A three-helix minibinder on an HNH domain-containing protein

The target is an HNH domain-containing protein, and the sequence below may be one domain of it. HNH domains are best known from nucleases. The binder is an 89-residue minibinder made of three helices joined by loops.

Target sequence: MKQISTKQAQRNREVARIKKALPPYCAICGKPMSDAAHLVPKSEYPEHYTNPLNIVGLCRECHNKYDDNLAFRQRQKRLIERVKSFDECAANRYFRL
Starting design: QEELEKLKKEIKAAVAAILAARGMDFGDYSEEEQRIILLNNKDTMRNLIENNGIEKLEDQPLKAFKKMRDAFKKHEDLLDELEKELLKQ

The predicted pose of the binder on its target:
């Protein structure tokens, strides 16, 4: 069993604090949020899993569309700029810019 | 520049009220955490304004979000500069 690092434990606590403070509305459509969603996925960008800038609140419908529909994801200009601010290469790849 | 600081103060006050309504204290967050919280509220508010969503919602904390909406509409020409400032590390 591997222990998590002190830096990872601190980042996990920061993420949890940011999740609690998310506005209760979807960042895409304004309907009530139901999910804390990752802007780039853990499976492809594990280095951003604990990045608080990588977390937004979405309703379930927008979360599913964002994850599953490239054209929908590409239209989210403000979210794209946010990913660019912490990883321009990830933004270029994930949004097919 | 003085107007940007006024916008930041108005948004901080609204965010503090939103968090207080949920039993949380904005002042307990670090400066870095506060910037991310402000960024999240800014993005949500711009989207709500563009979609007219907040006027149709009866969800809490509506009063504080209306206050923030009014600040955003009043200072609409500063929103891009605010975003640049909030994205700085």
């Amino acid at each position: 069993m591997k222990q998590i690092s002190t830096k990872q434990a601190q980042r996990n606590r920061e993420v949890a604090r940011i999740k609690k403070a998310l506005p209760p509305y979807c960042a895409i459509c304004g309907k009530p949020m139901s999910d804390a969603a990752h802007l780039v996925p853990k499976s492809e960008y594990p280095e951003h899993y604990t990045n608080p800038l990588n977390i937004v609140g979405l309703c379930r419908e927008c979360h599913n569309k964002y994850d599953d529909n490239l054209a929908f994801r590409q239209r989210q200009k403000r979210l794209i700029e946010r990913v660019k601010s912490f990883d321009e290469c990830a933004a270029n790849r994930y949004f097919r810019l | 520049q003085e107007e940007l600081e006024k916008l930041k103060k108005e948004i901080k006050a609204a965010v503090a009220a939103i968090l207080a309504a949920r039993g949380m204290d904005f002042g307990d967050y670090s400066e870095e955490e506060q910037r991310i919280i402000l960024l999240n509220n800014k993005d949500t508010m711009r989207n709500l304004i563009e979609n007219n969503g907040i006027e149709k919602l009866e969800d809490q904390p509506l009063k504080a979000f209306k206050k923030m909406r009014d600040a955003f509409k009043k200072h609409e020409d500063l929103l891009d500069e605010l975003e640049k400032e909030l994205l700085k590390q």

Every structure and every outcome here was computed, not measured, so whether any of these designs really binds is unknown.

In the starting model, helix 2 of the binder lay along the target and made most of the contacts. Ile36 and Ile37 covered target Ile18, while Asn40, Asn41 and Thr44 sat on target Pro23. The target surface was strongly basic, and binder acids answered it: Glu33 paired with target Arg17, Asp43 with Arg82 and Glu50 with Arg78. Arg22 on helix 1 used its side chain to hydrogen-bond to the target backbone at Lys20 and Leu22. Leu57 in a loop and Phe65 on helix 3 rested on target Tyr25. Each design below changed two residues of the best design so far.

1. The first design combined L87T and Q89I, near the binder's C-terminal end. Leu87 had packed on target Ser85, and Gln89 had only grazed Leu53 and Ser85. The prediction showed no meaningful change, so the start remained the best design so far. Thr87 still rested on Ser85, while Ile89 made no lasting contact. This edge of the interface probably contributed little in the model.

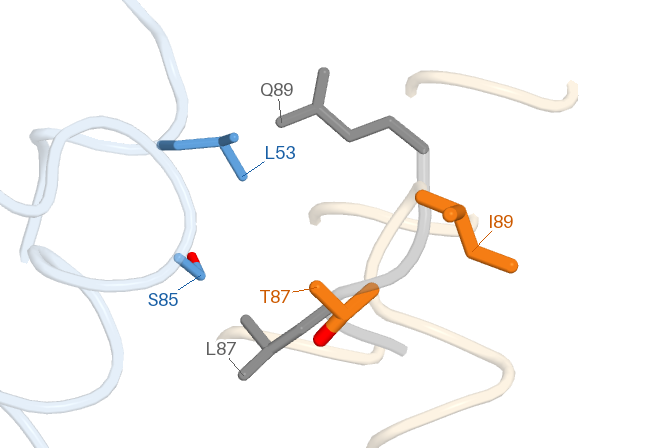
Close-up of L87T and Q89I near target Leu53 and Ser85, with the old side chains in gray, the new ones in orange and the target's residues in blue. Throughout, dashed lines are the polar contacts of just the one model drawn; the discussion ignores those that don't recur across predictions.

2. The next design paired Y29F with G53R, both in loops. Tyr29 had packed on target Arg17 and Ala21; Gly53 had touched nothing. This design scored above the start and became the best design so far. Phe29 kept both of its predecessor's contacts. Arg53 packed on target Gly30 and Lys31, and its side chain hydrogen-bonded to the backbone of Gly30. A likely reason is that arginine could reach a surface that glycine, with no side chain, could not.

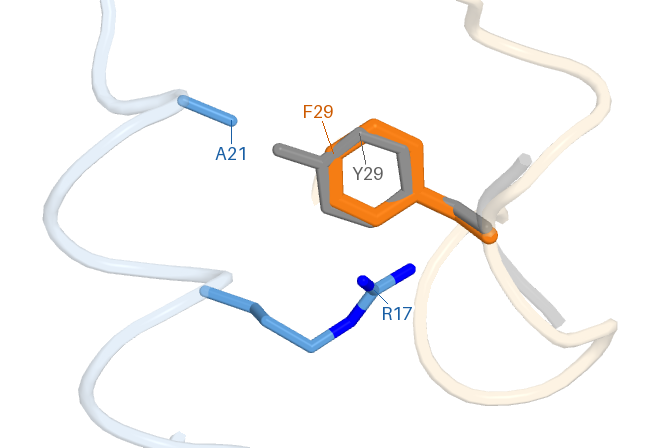
Close-up of Y29F beside target Arg17 and Ala21.

3. Here N40L on helix 2 was joined by L57I. Asn40 had packed on target Pro23 and hydrogen-bonded to Arg82, and Leu57 had packed on Tyr25. The pair was disfavored by the calculation and was not kept. Leu40 moved to target Leu22 and lost the bond to Arg82, whereas Ile57 kept Tyr25 and added Gly30. The loss may lie at position 40, since leucine cannot hydrogen-bond through its side chain.

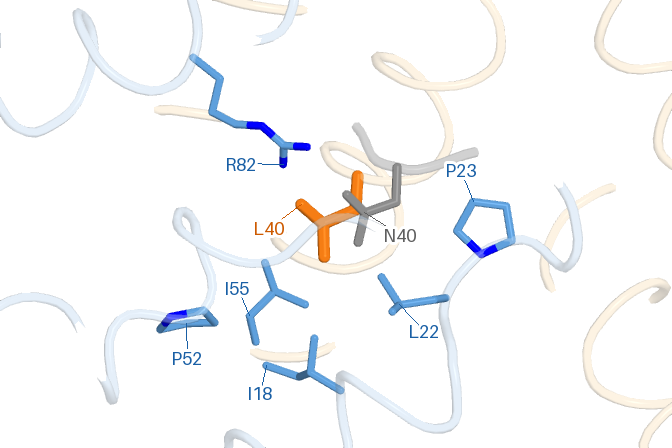
Close-up of N40L among target Ile18, Leu22, Pro23, Pro52, Ile55 and Arg82.

4. Two helix 2 asparagines changed in this design, through N41H and N47A. Asn41 had packed on target Pro23. The side chain of Asn47 had hydrogen-bonded to the backbone of Ala27 and to Arg78. The predicted effect was positive, and the pair was carried forward. His41 stayed on Pro23, and Ala47 packed on Ala27 and Ile28. Although Asn47's bonds were gone, Thr44 and Asn51 gained side-chain bonds to the target backbone at Tyr25 and Ile28. Perhaps a small, nonpolar residue suited this close contact better.

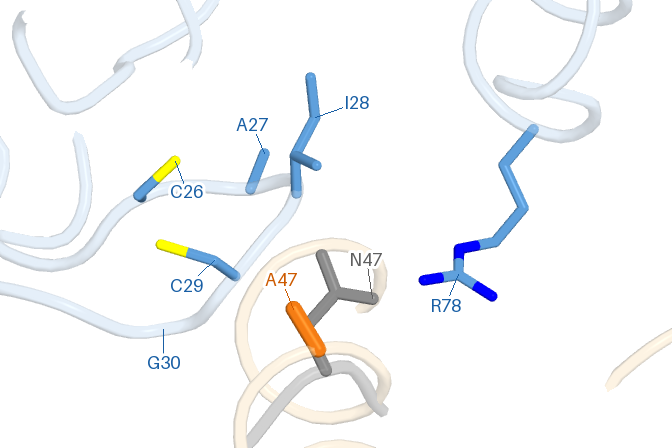
Close-up of N47A among target Cys26, Ala27, Ile28, Cys29, Gly30 and Arg78.

5. Next came N40F with A47M. Asn40 had touched target Leu22 and Pro23 and bonded to Arg82; Ala47 had packed on Ala27 and Ile28. The design fell far behind in the prediction and was dropped. Phe40 packed on six target residues, including Ile18, Leu53 and Arg82, and Met47 added Cys29. Even so, the Arg82 bond disappeared, as did the backbone bonds from Thr44 and Asn51. The added bulk may have cost more than its contacts returned.

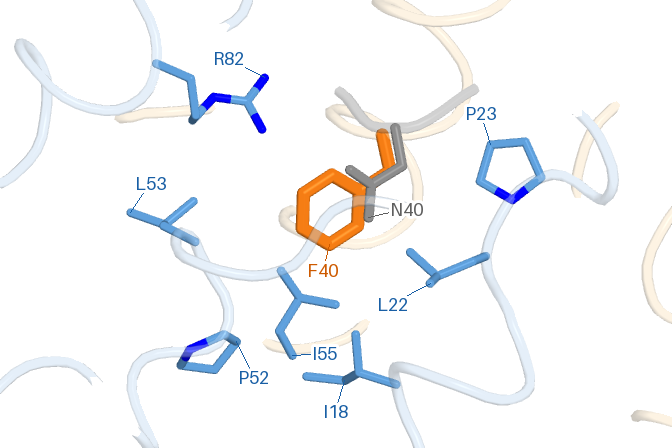
Close-up of N40F among target Ile18, Leu22, Pro23, Pro52, Leu53, Ile55 and Arg82.

6. This design carried L39R and A47Y. Leu39 had made only slight contact with target Leu53 and Arg82, while Ala47 had packed on Ala27 and Ile28. Together the swaps were predicted to diminish binding strongly, and they were rejected. Arg39 reached Ser85 with a hydrogen bond but placed its positive charge close to Arg82. Tyr47 gave up Ile28 for Arg78. Repulsion between the two arginines is one plausible cause, though the pair cannot be separated.

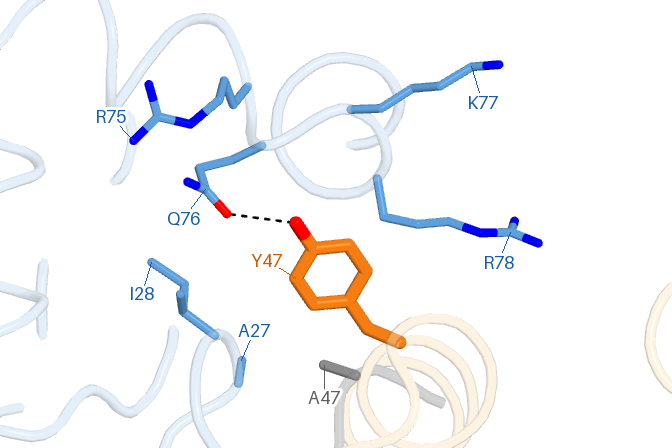
Close-up of A47Y, with the old binder laid onto the new pose, near target Ala27, Ile28, Arg75, Gln76, Lys77 and Arg78.

7. L39F and L48I were tried together on helix 2. Leu39 had lightly touched target Leu53 and Arg82, and Leu48 had packed on Tyr25 and Gly30. The design came out behind in the prediction, so the best design so far stood. Phe39 packed on Arg82, but Ile48 kept only Tyr25, and Ile36 lost its contact with Leu53. The bulkier Phe39 may have fitted poorly, but the contacts do not settle it.

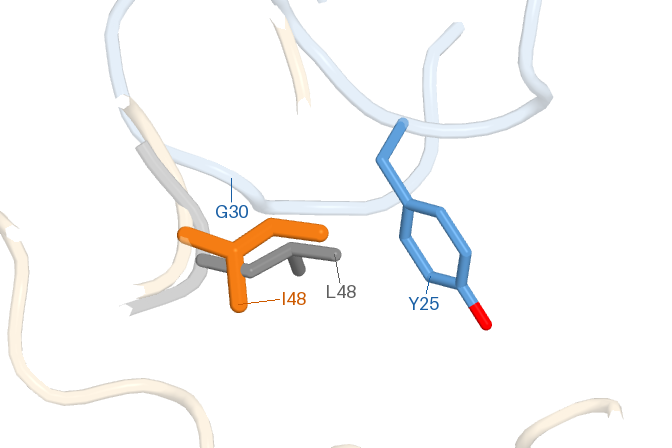
Close-up of L48I beside target Tyr25 and Gly30.

8. D28Y in a loop accompanied A47L on helix 2. Asp28 had hydrogen-bonded to target Arg17 through its own backbone, and Ala47 had packed on Ala27 and Ile28. The calculation disfavored the pair, which went no further. Tyr28 kept the backbone bond and packed on Arg17, and Leu47 added Cys29. Meanwhile, Thr44 and Asn51 lost their bonds to the target backbone. Leucine's extra size at position 47 may have disturbed them.

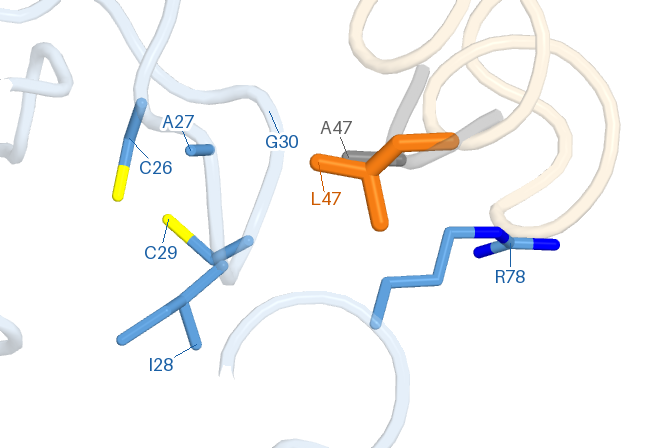
Close-up of A47L among target Cys26, Ala27, Ile28, Cys29, Gly30 and Arg78.

9. The loop swaps L57Q and E58P came next. Leu57 had packed on target Tyr25, which Glu58 had scarcely met. The predicted effect was negligible, and neither swap was adopted. Gln57 still packed on Tyr25, while Pro58 made no lasting contact. Glutamine was probably long enough to preserve the one contact that mattered here.

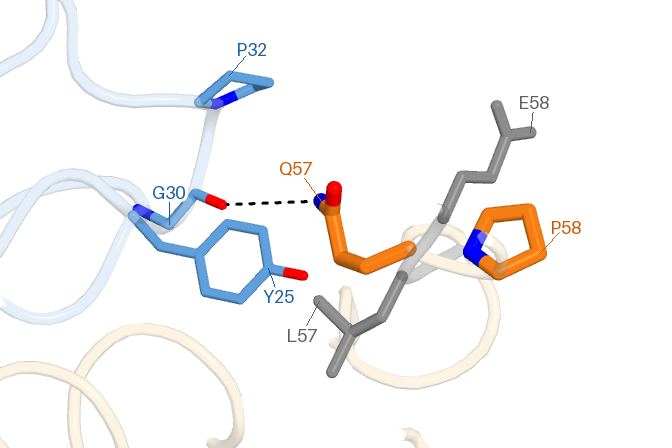
Close-up of L57Q and E58P near target Tyr25, Gly30 and Pro32.

10. R53Y was combined with L87K. Arg53 had packed on target Gly30 and Lys31 and bonded to the Gly30 backbone; Leu87 had packed on Glu81, Arg82 and Ser85. This design scored far below the best design so far and was discarded. Tyr53 touched Cys29, Gly30 and Lys31, so its contacts do not explain so large a drop. Lys87 kept only Ser85, and its positive charge may have been unwelcome near Arg82.

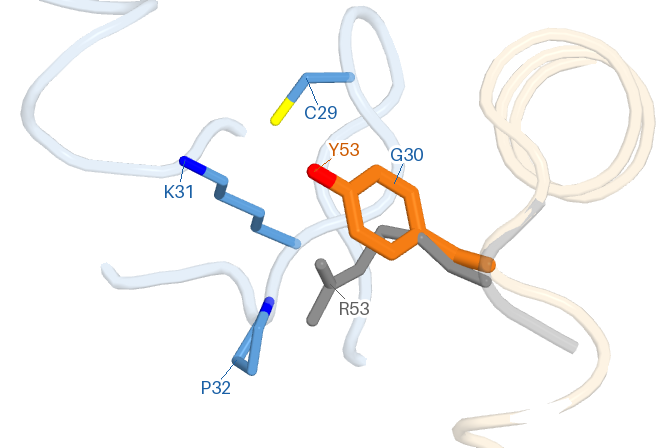
Close-up of R53Y among target Cys29, Gly30, Lys31 and Pro32.

11. The next pair was K42A on helix 2 and P61Y on helix 3. Lys42 had sat close to target Arg78, which has the same charge, and Pro61 had touched nothing. The design came out ahead in the prediction and became the best design so far. Ala42 made no contact, but Tyr61 packed on Pro24 and Tyr25. Glu58 also gained a hydrogen bond to Tyr25. An aromatic ring probably suited the Pro24 and Tyr25 surface, and removing a like charge may have helped too.

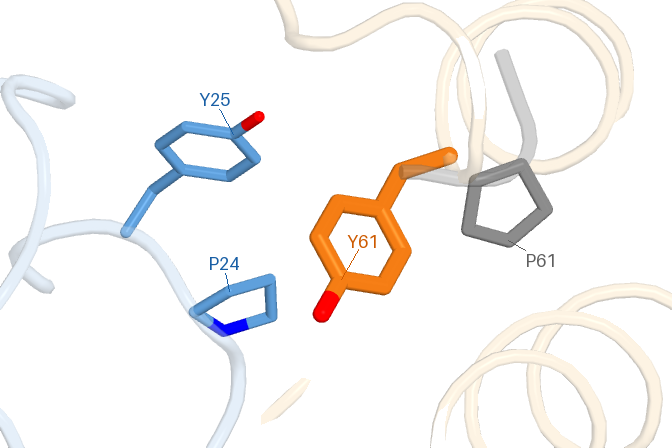
Close-up of P61Y beside target Pro24 and Tyr25.

12. Two tryptophans entered through R22W and D43W. Arg22's side chain had bonded to the target backbone at Lys20 and Leu22, and Asp43 had formed a salt bridge with Arg82. The predicted effect was strongly negative, and the design was set aside. Trp22 packed on Ala21 and Pro24, and Trp43 spread over five residues, including Arg78 and Arg82. That packing evidently did not make up for the lost polar and charged partners.

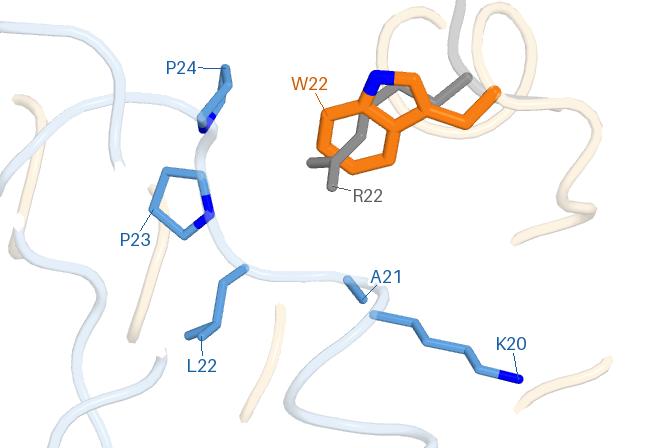
Close-up of R22W among target Lys20, Ala21, Leu22, Pro23 and Pro24.

13. M24F in a loop was paired with L48V. Met24 had packed on target Lys20 and Ala21, and Leu48 on Tyr25 and Gly30. The calculation placed this design level with the best design so far, which was retained. Phe24 kept Lys20 but lost Ala21, and Val48 only brushed its old partners. The contacts weakened, so they do not explain why the prediction held steady.

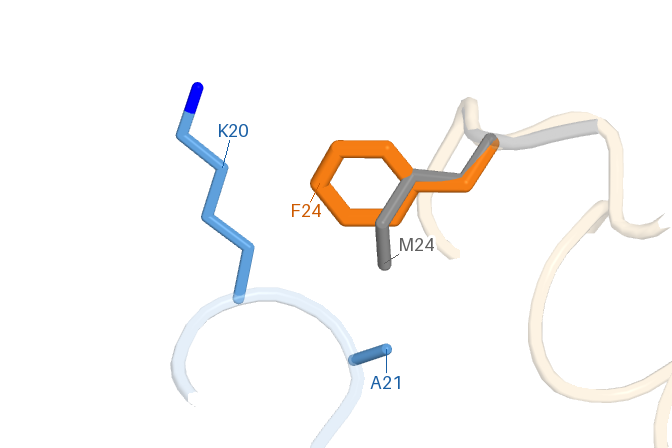
Close-up of M24F beside target Lys20 and Ala21.

14. This design joined L39E to L57F. Leu39 had packed on target Arg82, and Leu57 on Tyr25. Binding was predicted to diminish greatly, and the swaps were not kept. Glu39 formed a salt bridge with Arg82, yet Phe57 lost contact with the target altogether. Losing the cover over Tyr25 may have outweighed the new charge pair.

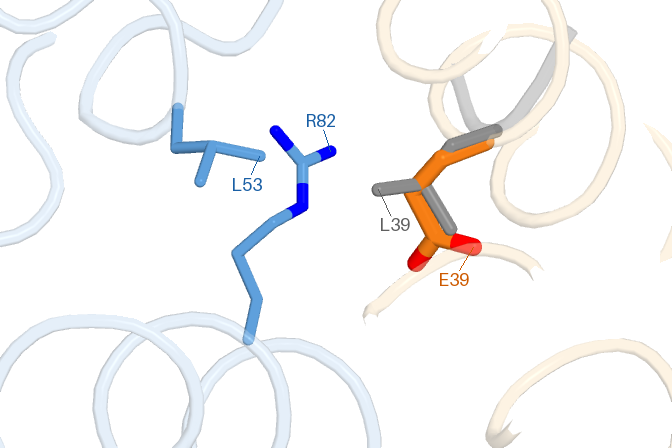
Close-up of L39E beside target Leu53 and Arg82.

15. L19M on helix 1 was tested with E33A on helix 2. Leu19 had packed on target Ala21, while Glu33 had packed on Arg17 and Ile18 and formed a salt bridge with Arg17. The design scored about level, so nothing changed in the best design so far. Met19 barely met Ala21, and Ala33 kept only Ile18. The salt bridge to Arg17 probably counted for little in the prediction.

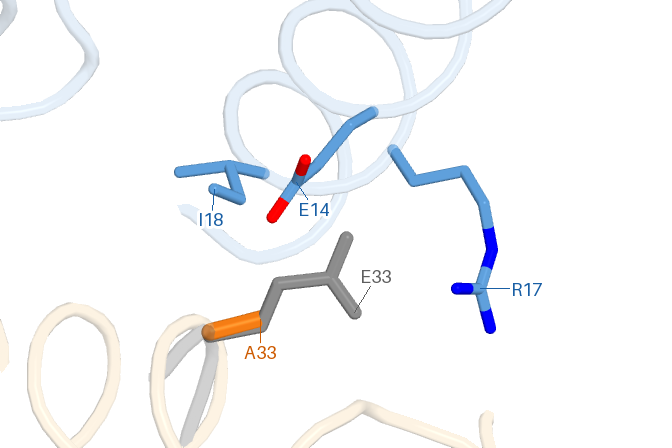
Close-up of E33A among target Glu14, Arg17 and Ile18.

16. Position 33 changed again, as E33T, alongside I36A. Glu33 had the same contacts as before, and Ile36 had packed on target Ile18 and Pro52. The calculation strongly disfavored this design, which was abandoned. Thr33 hydrogen-bonded to Glu14 and packed on Ile18 and Pro52. Ala36 touched Pro52 and Leu53 but no longer Ile18. The smaller alanine probably left too little nonpolar cover there, although Thr33 may share the blame.

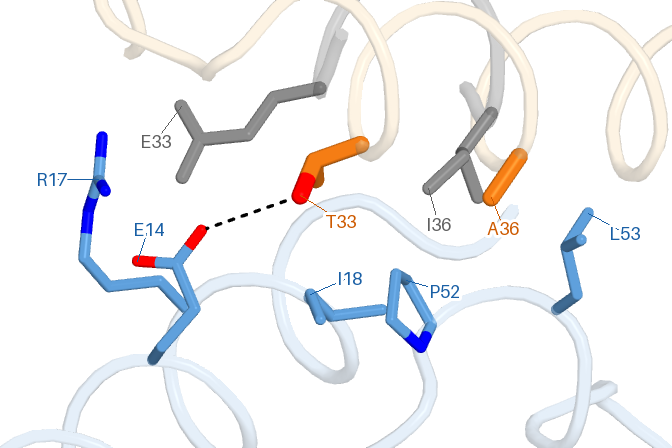
Close-up of E33T and I36A among target Glu14, Arg17, Ile18, Pro52 and Leu53.

17. L39V and R53L followed. Leu39 had packed on target Arg82; Arg53 had packed on Gly30 and Lys31 and bonded to the Gly30 backbone. The prediction barely moved, and the best design so far was left alone. Val39 hardly met Arg82, and Leu53 packed on Gly30 alone. Packing on Gly30 may have been the more useful part of Arg53's role.

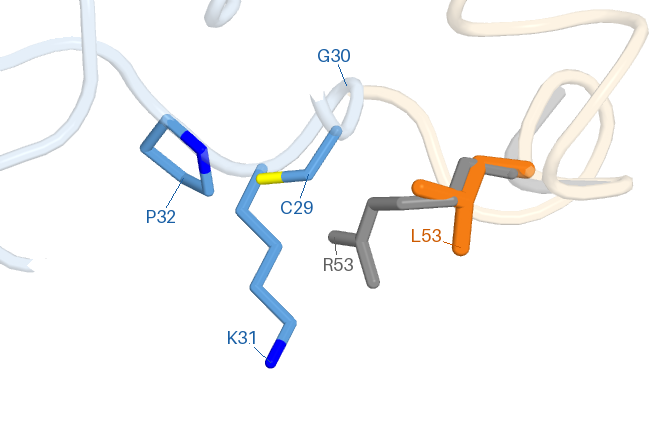
Close-up of R53L among target Cys29, Gly30, Lys31 and Pro32.

18. Two helix 3 residues were trimmed by F65L and L87A. Phe65 had packed on target Pro24 and Tyr25, and Leu87 on Arg82 and Ser85. The design scored below the best design so far and was not carried forward. Leu65 kept only Tyr25, and Ala87 made little contact with anything. Glu58 also lost its bonds to Tyr25. Both new residues were smaller, which probably left the target less well covered.

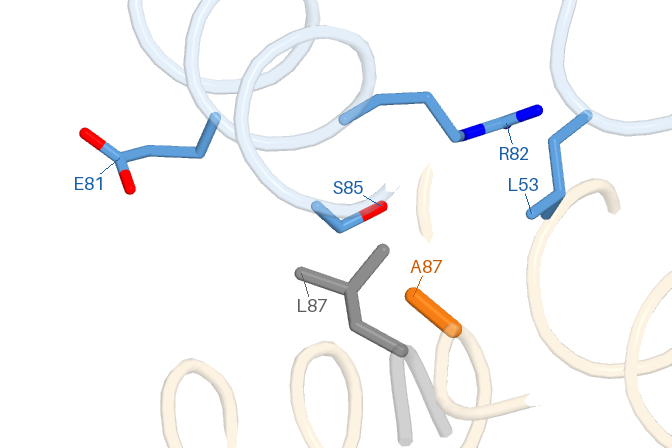
Close-up of L87A among target Leu53, Glu81, Arg82 and Ser85.

19. F29Y restored the original loop residue, and E50D shortened an acid on helix 2. Phe29 had packed on target Arg17 and Ala21, and Glu50 had formed a salt bridge with Arg78. The predicted effect was close to nil, so neither swap was taken up. Tyr29 made the same two contacts, and Asp50 kept the salt bridge. The ring and the negative charge were preserved, which fits the steady result.

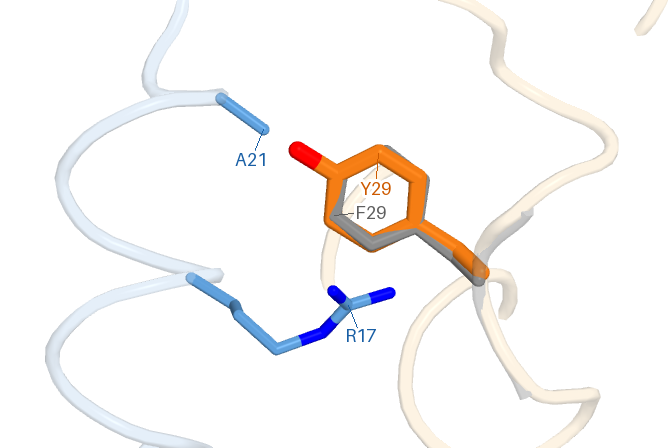
Close-up of F29Y beside target Arg17 and Ala21.

The overall best was therefore the design from paragraph 11, which carried Y29F, G53R, N41H, N47A, K42A and P61Y. It was predicted to bind far better than the start.

Final design: QEELEKLKKEIKAAVAAILAARGMDFGDFSEEEQRIILLNHADTMRALIENNRIEKLEDQYLKAFKKMRDAFKKHEDLLDELEKELLKQ

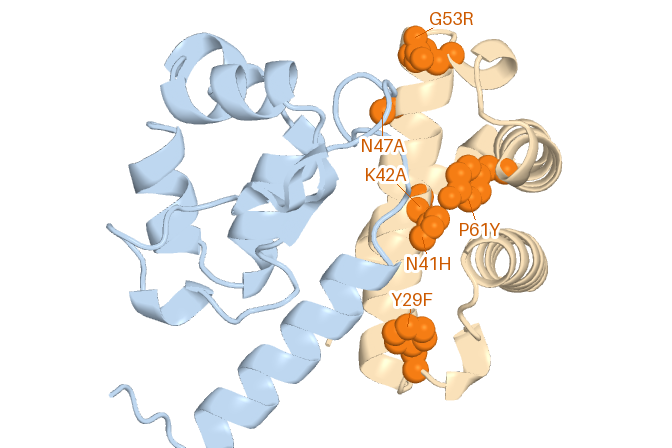
The whole final complex, with the target in pale blue, the binder in pale orange and the side chains that differ from the start as orange spheres.

What does this target want from a binder? The predictions favor a helix 2 that stays slim where it lies closest. Position 47 is the clearest case: alanine came in with a gain, and methionine, tyrosine and leucine all appeared in designs that lost, though always beside another swap. Position 40 favored asparagine, which can both pack on Pro23 and bond to Arg82; leucine and phenylalanine there accompanied losses. Ile36 looks worth keeping as nonpolar cover for Ile18 and Pro52.

Around Tyr25, the predictions favor broad cover from Leu57, Tyr61 and Phe65. Glutamine was tolerated at 57, but phenylalanine lost the contact. Near Gly30, arginine at 53 arrived with a gain and leucine held level, so a side chain that packs there seems to matter more than the hydrogen bond.

Charge needs more care. Asp43 and Arg22 are best kept, since replacing both with tryptophan was costly, though which mattered more is unknown. An acid at 50 suits Arg78, and either length served. Glu33 appears replaceable by alanine. New positive charges near Arg82, at 39 or 87, accompanied large losses, but a new acid at 39 did not rescue its design either; leucine or valine is the safer choice there. Above all, more contacts did not reliably mean a better prediction: large side chains often touched more of the target and still fell behind.